The target was a bacterial mRNA interferase of the RelE/StbE family, the toxin half of a toxin-antitoxin pair. The site of interest combined β-strands with neighboring helices and presented both hydrophobic and charged side chains.

Target sequence: MEVVFTKTFLKDLAKVFPVKRRKEIEHFIFEELQLVSSLEEIDFAEKMKGHKNFYKIRFGDYRMGIYRLENRIELKRVLHRKEIYKYFP

The binder was a nanobody, numbered here sequentially along its chain rather than by an antibody scheme.

Starting sequence: QVQLVESGGGLVQAGGSLRLSCAASGSTSDIAVMGWYRQAPGKQRELVAAIWIMGYTLYADSVKGRFTISRGNAKNTVYLQMNSLSVEDTAVYYCAANAHSDGEVRFDLNNFDYWGQGTQVTVSS

Every structure and outcome below reflects a computed view of the interface, and none was measured in a laboratory.

## Trial 1: Leu109Thr

Leu109Thr put a smaller, more polar side chain into the binder's CDR3. The starting design had no reliable placement on the target, so the leucine's partners were unknown. Predicted binding was weaker, and the leucine stayed. The variant could not be placed reliably either, leaving no structural explanation.

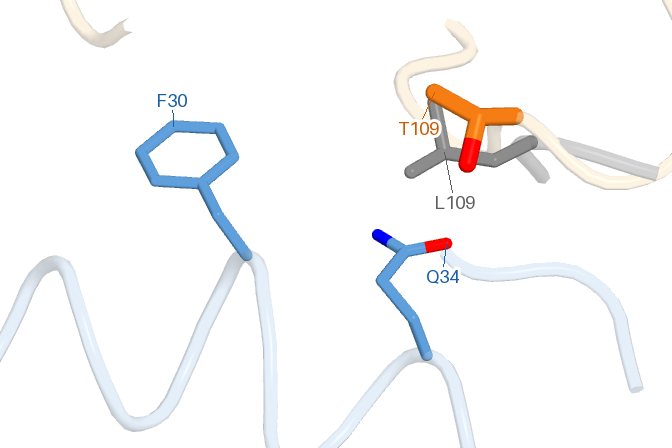
Leu109Thr near target Phe30 and Gln34, with the old side chain in gray, the new one in orange and target residues in blue. Throughout, dashed lines are the polar contacts of just the one model drawn; the text counts only contacts that most of the models share.

## Trial 2: Leu58Asp

Leu58Asp introduced a negative charge into CDR2, replacing another leucine whose contacts were unknown. Predicted affinity fell, so the starting design remained the best design so far. The pose was still too uncertain to show why.

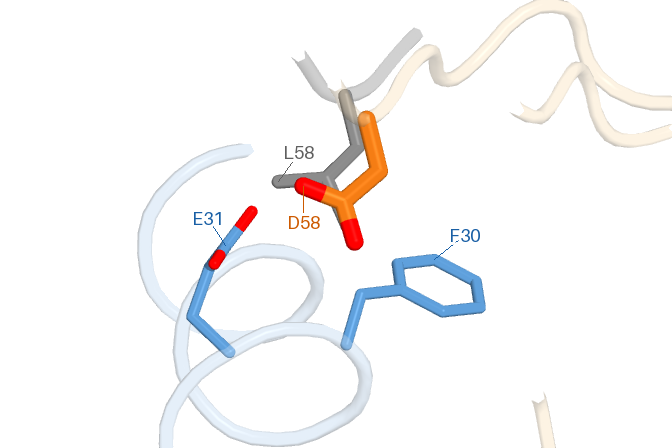
Leu58Asp with target Phe30 and Glu31.

## Trial 3: Glu104Arg

Glu104Arg reversed a charge in CDR3, where the glutamate had no assignable partners. The substitution was computed to be favorable and was carried forward. A credible pose emerged, with the arginine lying against target Val4 and forming a salt bridge to Glu74, although it also approached the like charge of Arg72. Removing an acid that would have repelled target Glu74 may have mattered more than the salt bridge itself.

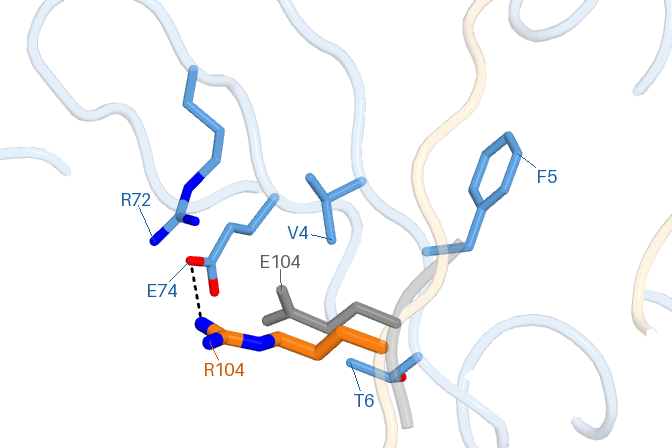
Glu104Arg with target Val4, Arg72 and Glu74.

## Trial 4: Phe107Tyr

Phe107Tyr added a hydroxyl to a CDR3 ring that rested on target Val3, Phe5, Phe30 and Gln34 while its backbone hydrogen-bonded to that of Val3. The predicted effect was negative, and the tyrosine was dropped. The binder no longer had a well-defined pose, perhaps because this largely hydrophobic patch accommodated the extra length and polarity poorly.

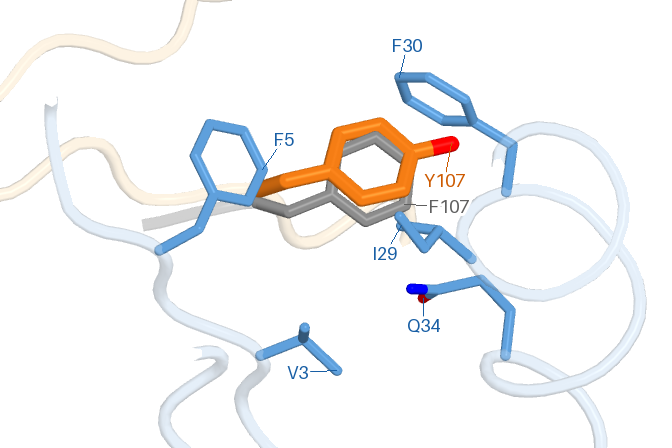
Phe107Tyr among target Val3, Phe5, Ile29, Phe30 and Gln34.

## Trial 5: Phe107Leu

Phe107Leu exchanged the same ring, seated against target Val3, Phe5, Phe30 and Gln34, for a smaller aliphatic group. Predicted affinity rose, making this the best design so far. Leucine kept all those partners and the backbone hydrogen bond. The unchanged contacts did not explain the gain, though a branched side chain may have fitted more comfortably than a rigid ring.

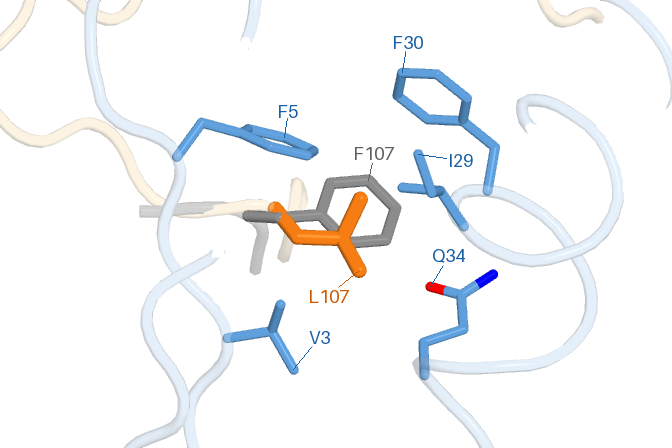
Phe107Leu among target Val3, Phe5, Ile29, Phe30 and Gln34.

## Trial 6: Ala32Glu

Ala32Glu placed a longer, acidic side chain in CDR1, where alanine only grazed target Leu10. Predicted binding was much weaker, and alanine was retained. The glutamate lay against target Lys7 and Leu10, and other contacts shifted, with binder Met54 trading target Ala14 for Glu26. The cost of holding a carboxylate against a leucine probably outweighed any attraction to the lysine, with which it formed no salt bridge.

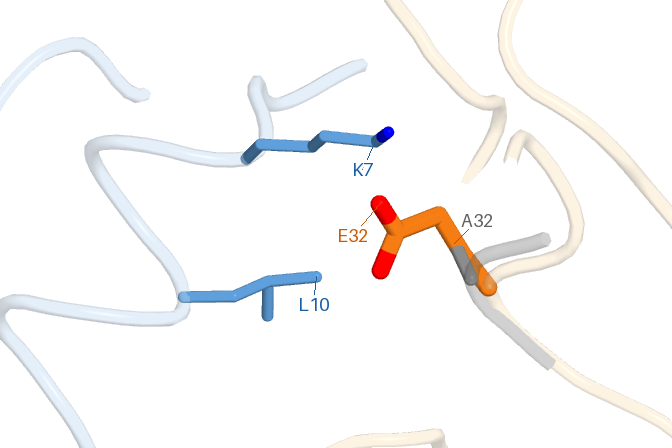
Ala32Glu beside target Lys7 and Leu10.

## Trial 7: Met54Gln + Arg104Tyr

Met54Gln + Arg104Tyr altered CDR2 and CDR3 together. The methionine had touched target Leu13, Ala14 and Phe30, while the arginine met Val4 and paired with Glu74, close to Arg72 and Lys76. Predicted affinity was essentially unchanged, and neither substitution was kept. Glutamine made only glancing contact, whereas tyrosine lay along target Val4, Phe5 and Thr6 and hydrogen-bonded to Glu74 and Lys76. A loss and a gain may have cancelled, or both substitutions may have been neutral.

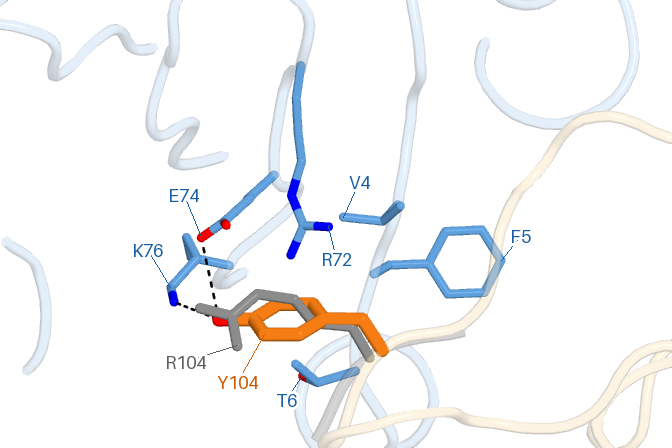
Arg104Tyr with target Val4, Phe5, Thr6, Arg72, Glu74 and Lys76.

## Trial 8: His100Asp

His100Asp put an acid in place of a CDR3 histidine that leaned on target Lys7. Predicted affinity was lower, so the histidine stayed. Aspartate still touched the lysine but made no salt bridge, and binder Met54 lost target Leu13 and Ala14. A short, charged group was probably a poor replacement for the packing surface of a ring.

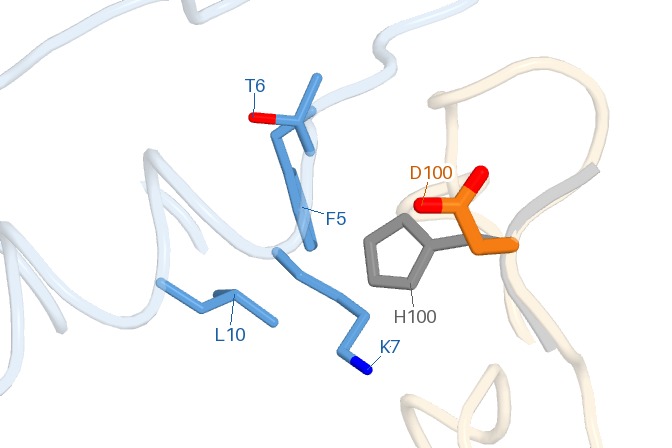
His100Asp with target Phe5, Thr6, Lys7 and Leu10.

## Trial 9: His100Asn + Gly103Phe

His100Asn + Gly103Phe replaced both the histidine on target Lys7 and a glycine that skimmed target Phe5, Thr6 and Lys7. The pair was computed to be strongly unfavorable and was discarded. Phenylalanine packed along that stretch and made a backbone hydrogen bond to target Phe5, but asparagine found no lasting partner. The pose shifted, and binder Arg104 switched its salt bridge from target Glu74 to Glu2. Either the lost histidine contact or the bulk replacing a flexible glycine could have been responsible.

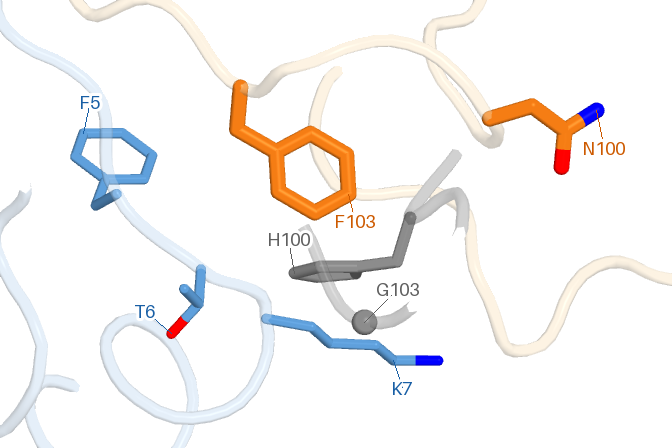
His100Asn + Gly103Phe near target Phe5, Thr6 and Lys7, with the old binder laid onto the new pose.

## Trial 10: His100Asn + Val105Gly

His100Asn + Val105Gly changed the histidine on target Lys7 along with a valine that held target Phe5 through both packing and a backbone hydrogen bond. Predicted affinity fell sharply, and neither was adopted. Asparagine again lacked a stable contact, while glycine kept the hydrogen bond but lost the packing. Less buried surface and a looser loop were plausible causes, though the two substitutions could not be separated.

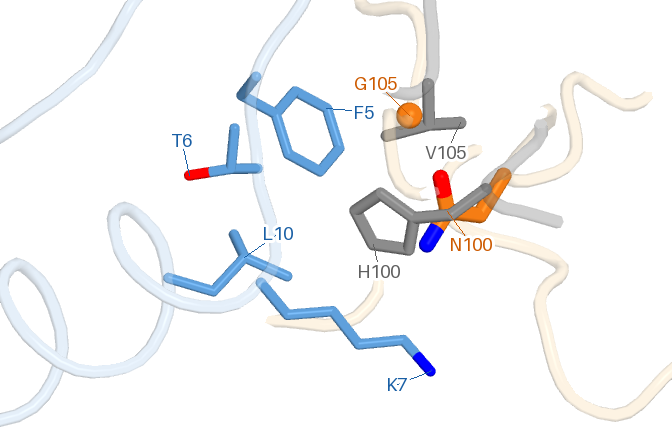
His100Asn + Val105Gly with target Phe5, Thr6, Lys7 and Leu10.

## Trial 11: Trp52Tyr

Trp52Tyr swapped one aromatic for another in CDR2, where tryptophan lay against target Phe5 and Phe30. The predicted effect was strongly negative, and tryptophan stayed. Tyrosine reached both rings, but binder Met54 lost target Leu13 and Ala14. New contacts elsewhere, including a salt bridge from binder Arg106 to target Glu2, did not compensate. The broader indole probably covered the phenylalanines more completely.

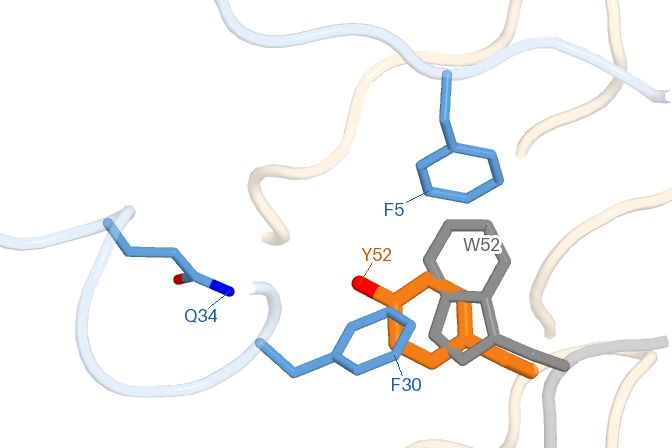
Trp52Tyr with target Phe5, Phe30 and Gln34.

## Trial 12: Leu58Gln + His100Phe

Leu58Gln + His100Phe replaced a leucine with no consistent target contact and the histidine resting on target Lys7. Predicted binding was stronger, and both substitutions entered the best design so far. Glutamine reached target Phe30, phenylalanine spread across target Thr6, Lys7 and Leu10, and binder Met54 exchanged target Ala14 for Glu26. A nonpolar ring plausibly suited the leucine and the aliphatic stem of the lysine, but the credit belonged to the pair.

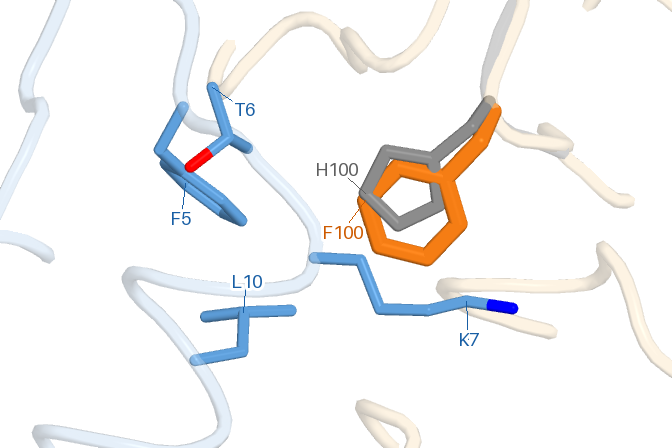
His100Phe with target Phe5, Thr6, Lys7 and Leu10.

## Trial 13: Met54Ile

Met54Ile introduced branching where methionine now touched target Leu10, Glu26 and Phe30. Predicted affinity held about level, and methionine was retained. Isoleucine kept target Leu10 and Phe30 while giving up Glu26, suggesting that the last contact contributed little.

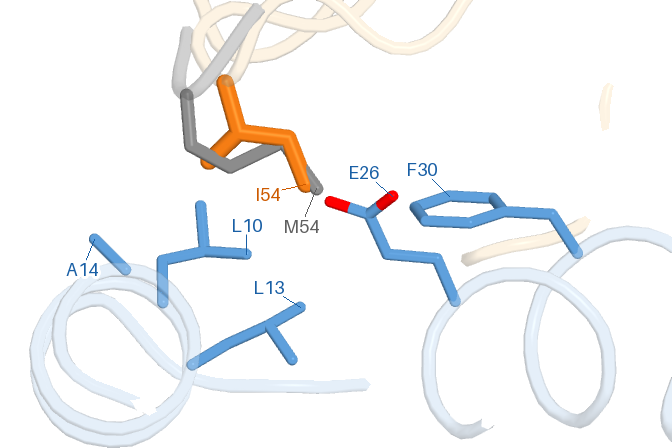
Met54Ile among target Leu10, Leu13, Ala14, Glu26 and Phe30.

## Trial 14: Trp52Met

Trp52Met put a flexible chain in place of the indole spanning target Phe5 and Phe30. It was computed to be unfavorable and was set aside. Methionine reached only target Phe30, and nearby packing loosened, with binder Val105 losing target Phe5 and binder Leu107 losing target Val3. The large ring seemed to support the hydrophobic cluster around it.

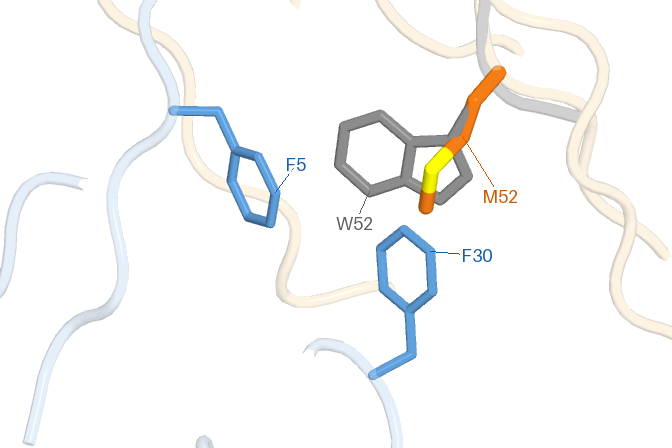
Trp52Met beside target Phe5 and Phe30.

## Trial 15: Gly103Asn

Gly103Asn added a small polar side chain where glycine brushed target Phe5, Thr6 and Lys7. The predicted effect was neutral, so glycine remained. Asparagine formed a main-chain hydrogen bond with target Lys7, which may have added little at a position that otherwise did so little packing.

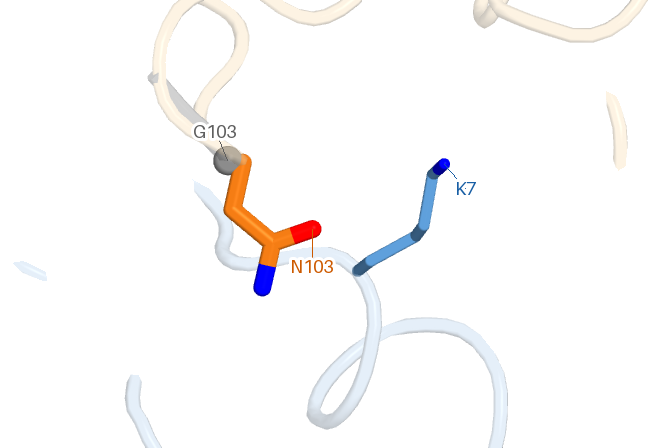
Gly103Asn beside target Lys7.

## Trial 16: Val105Tyr + Leu107Val

Val105Tyr + Leu107Val enlarged one CDR3 residue and shortened another. The valine had covered target Phe5, the leucine had touched target Val3, Phe5, Ile29 and Phe30, and both had hydrogen-bonded to the target backbone. Predicted affinity fell, and the pair was rejected. The backbone bonds survived, and the new residues even added partners, but as tyrosine reached target Lys7 and Leu10, binder Phe100 lost Leu10. The rings may have competed for that surface, or the shorter valine may have packed less snugly.

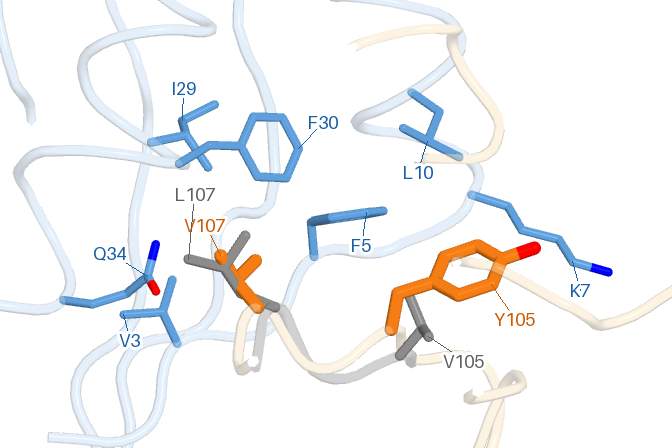
Val105Tyr + Leu107Val with target Val3, Phe5, Lys7, Leu10, Ile29 and Phe30.

## Trial 17: Arg106Ser

Arg106Ser removed a long, positive CDR3 side chain that lay against target Glu2. Predicted binding was much the same, and arginine stayed. Serine only skimmed target Glu2, Val3 and Val4, implying that the arginine's contact had been worth little.

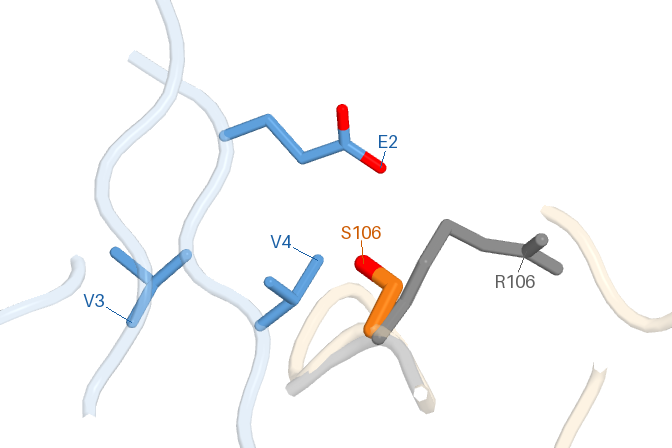
Arg106Ser with target Glu2, Val3 and Val4.

## Trial 18: Gly103Asn + Arg104Gly

Gly103Asn + Arg104Gly changed the lightly engaged glycine and the arginine that touched target Val4 and paired with Glu74, near Arg72 and Lys76. Predicted affinity hardly moved, and the pair was not carried forward. Asparagine made a backbone hydrogen bond to target Arg72, and the new glycine grazed target Phe5 and Thr6. The salt bridge appeared dispensable here, perhaps because the nearby positive charges had offset it or because the new bond compensated.

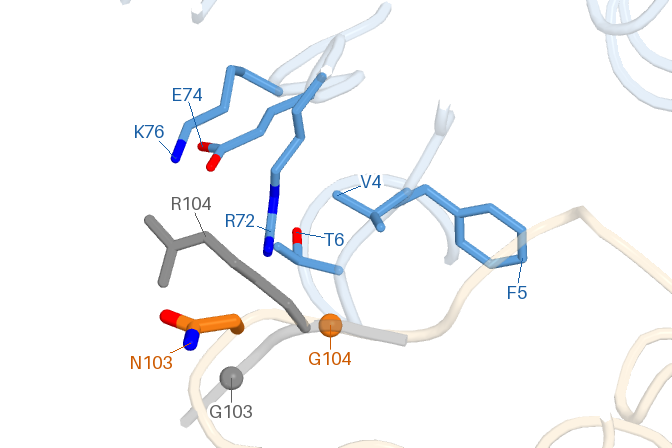
Gly103Asn + Arg104Gly with target Val4, Phe5, Thr6, Arg72, Glu74 and Lys76.

## Trial 19: Trp52Tyr + Arg106Ile

Trp52Tyr + Arg106Ile replaced the tryptophan on target Phe5 and Phe30 and the arginine on target Glu2. Predicted binding was weaker, and both original residues stayed. Isoleucine maintained the contact with target Glu2, but tyrosine held only Phe30. Given the earlier single substitutions at these positions, loss of the indole was the likelier cause.

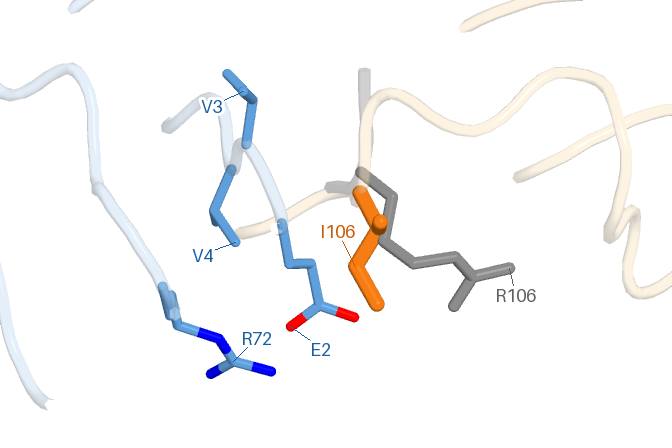
Arg106Ile with target Glu2, Val3, Val4 and Arg72.

## The final design

The best design overall came from trial 12 and carried Leu58Gln + His100Phe + Glu104Arg + Phe107Leu. Its predicted binding was far stronger than that of the start, although the interface was modelled with only moderate confidence.

Final sequence: QVQLVESGGGLVQAGGSLRLSCAASGSTSDIAVMGWYRQAPGKQRELVAAIWIMGYTQYADSVKGRFTISRGNAKNTVYLQMNSLSVEDTAVYYCAANAFSDGRVRLDLNNFDYWGQGTQVTVSS

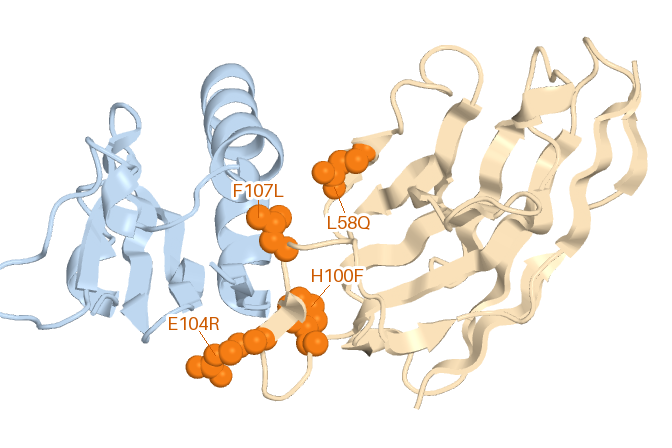
The whole final complex, with the target in pale blue, the binder in pale orange and side chains that differ from the start as orange spheres.

## What this target wanted from a binder

The predictions favored a CDR3 paired backbone to backbone with the target's N-terminal strand, alongside hydrophobic cover for target Phe5 and Phe30. Binder Val105 and Leu107 supplied both, and at position 107 leucine was preferred to phenylalanine, and phenylalanine to tyrosine. Binder Trp52 spanned the two target rings, and every replacement tried lowered predicted affinity.

Around that core, the predictions favored binder Phe100 against target Thr6, Lys7 and Leu10, together with binder Gln58 on target Phe30. Binder Asp30 formed a salt bridge with target Lys7, and binder Tyr56 hydrogen-bonded to target Glu31, but neither was varied. Binder positions 54 and 106 were more permissive, and 103 accepted asparagine. Position 104 seemed mainly to need freedom from a negative charge beside target Glu74.

The predictions argued against the acids tried at binder positions 32, 58, 100 and 104, threonine at 109, and both combinations containing asparagine at 100. Above all, they favored keeping the broad ring at 52 and a medium-sized, nonpolar side chain at 107.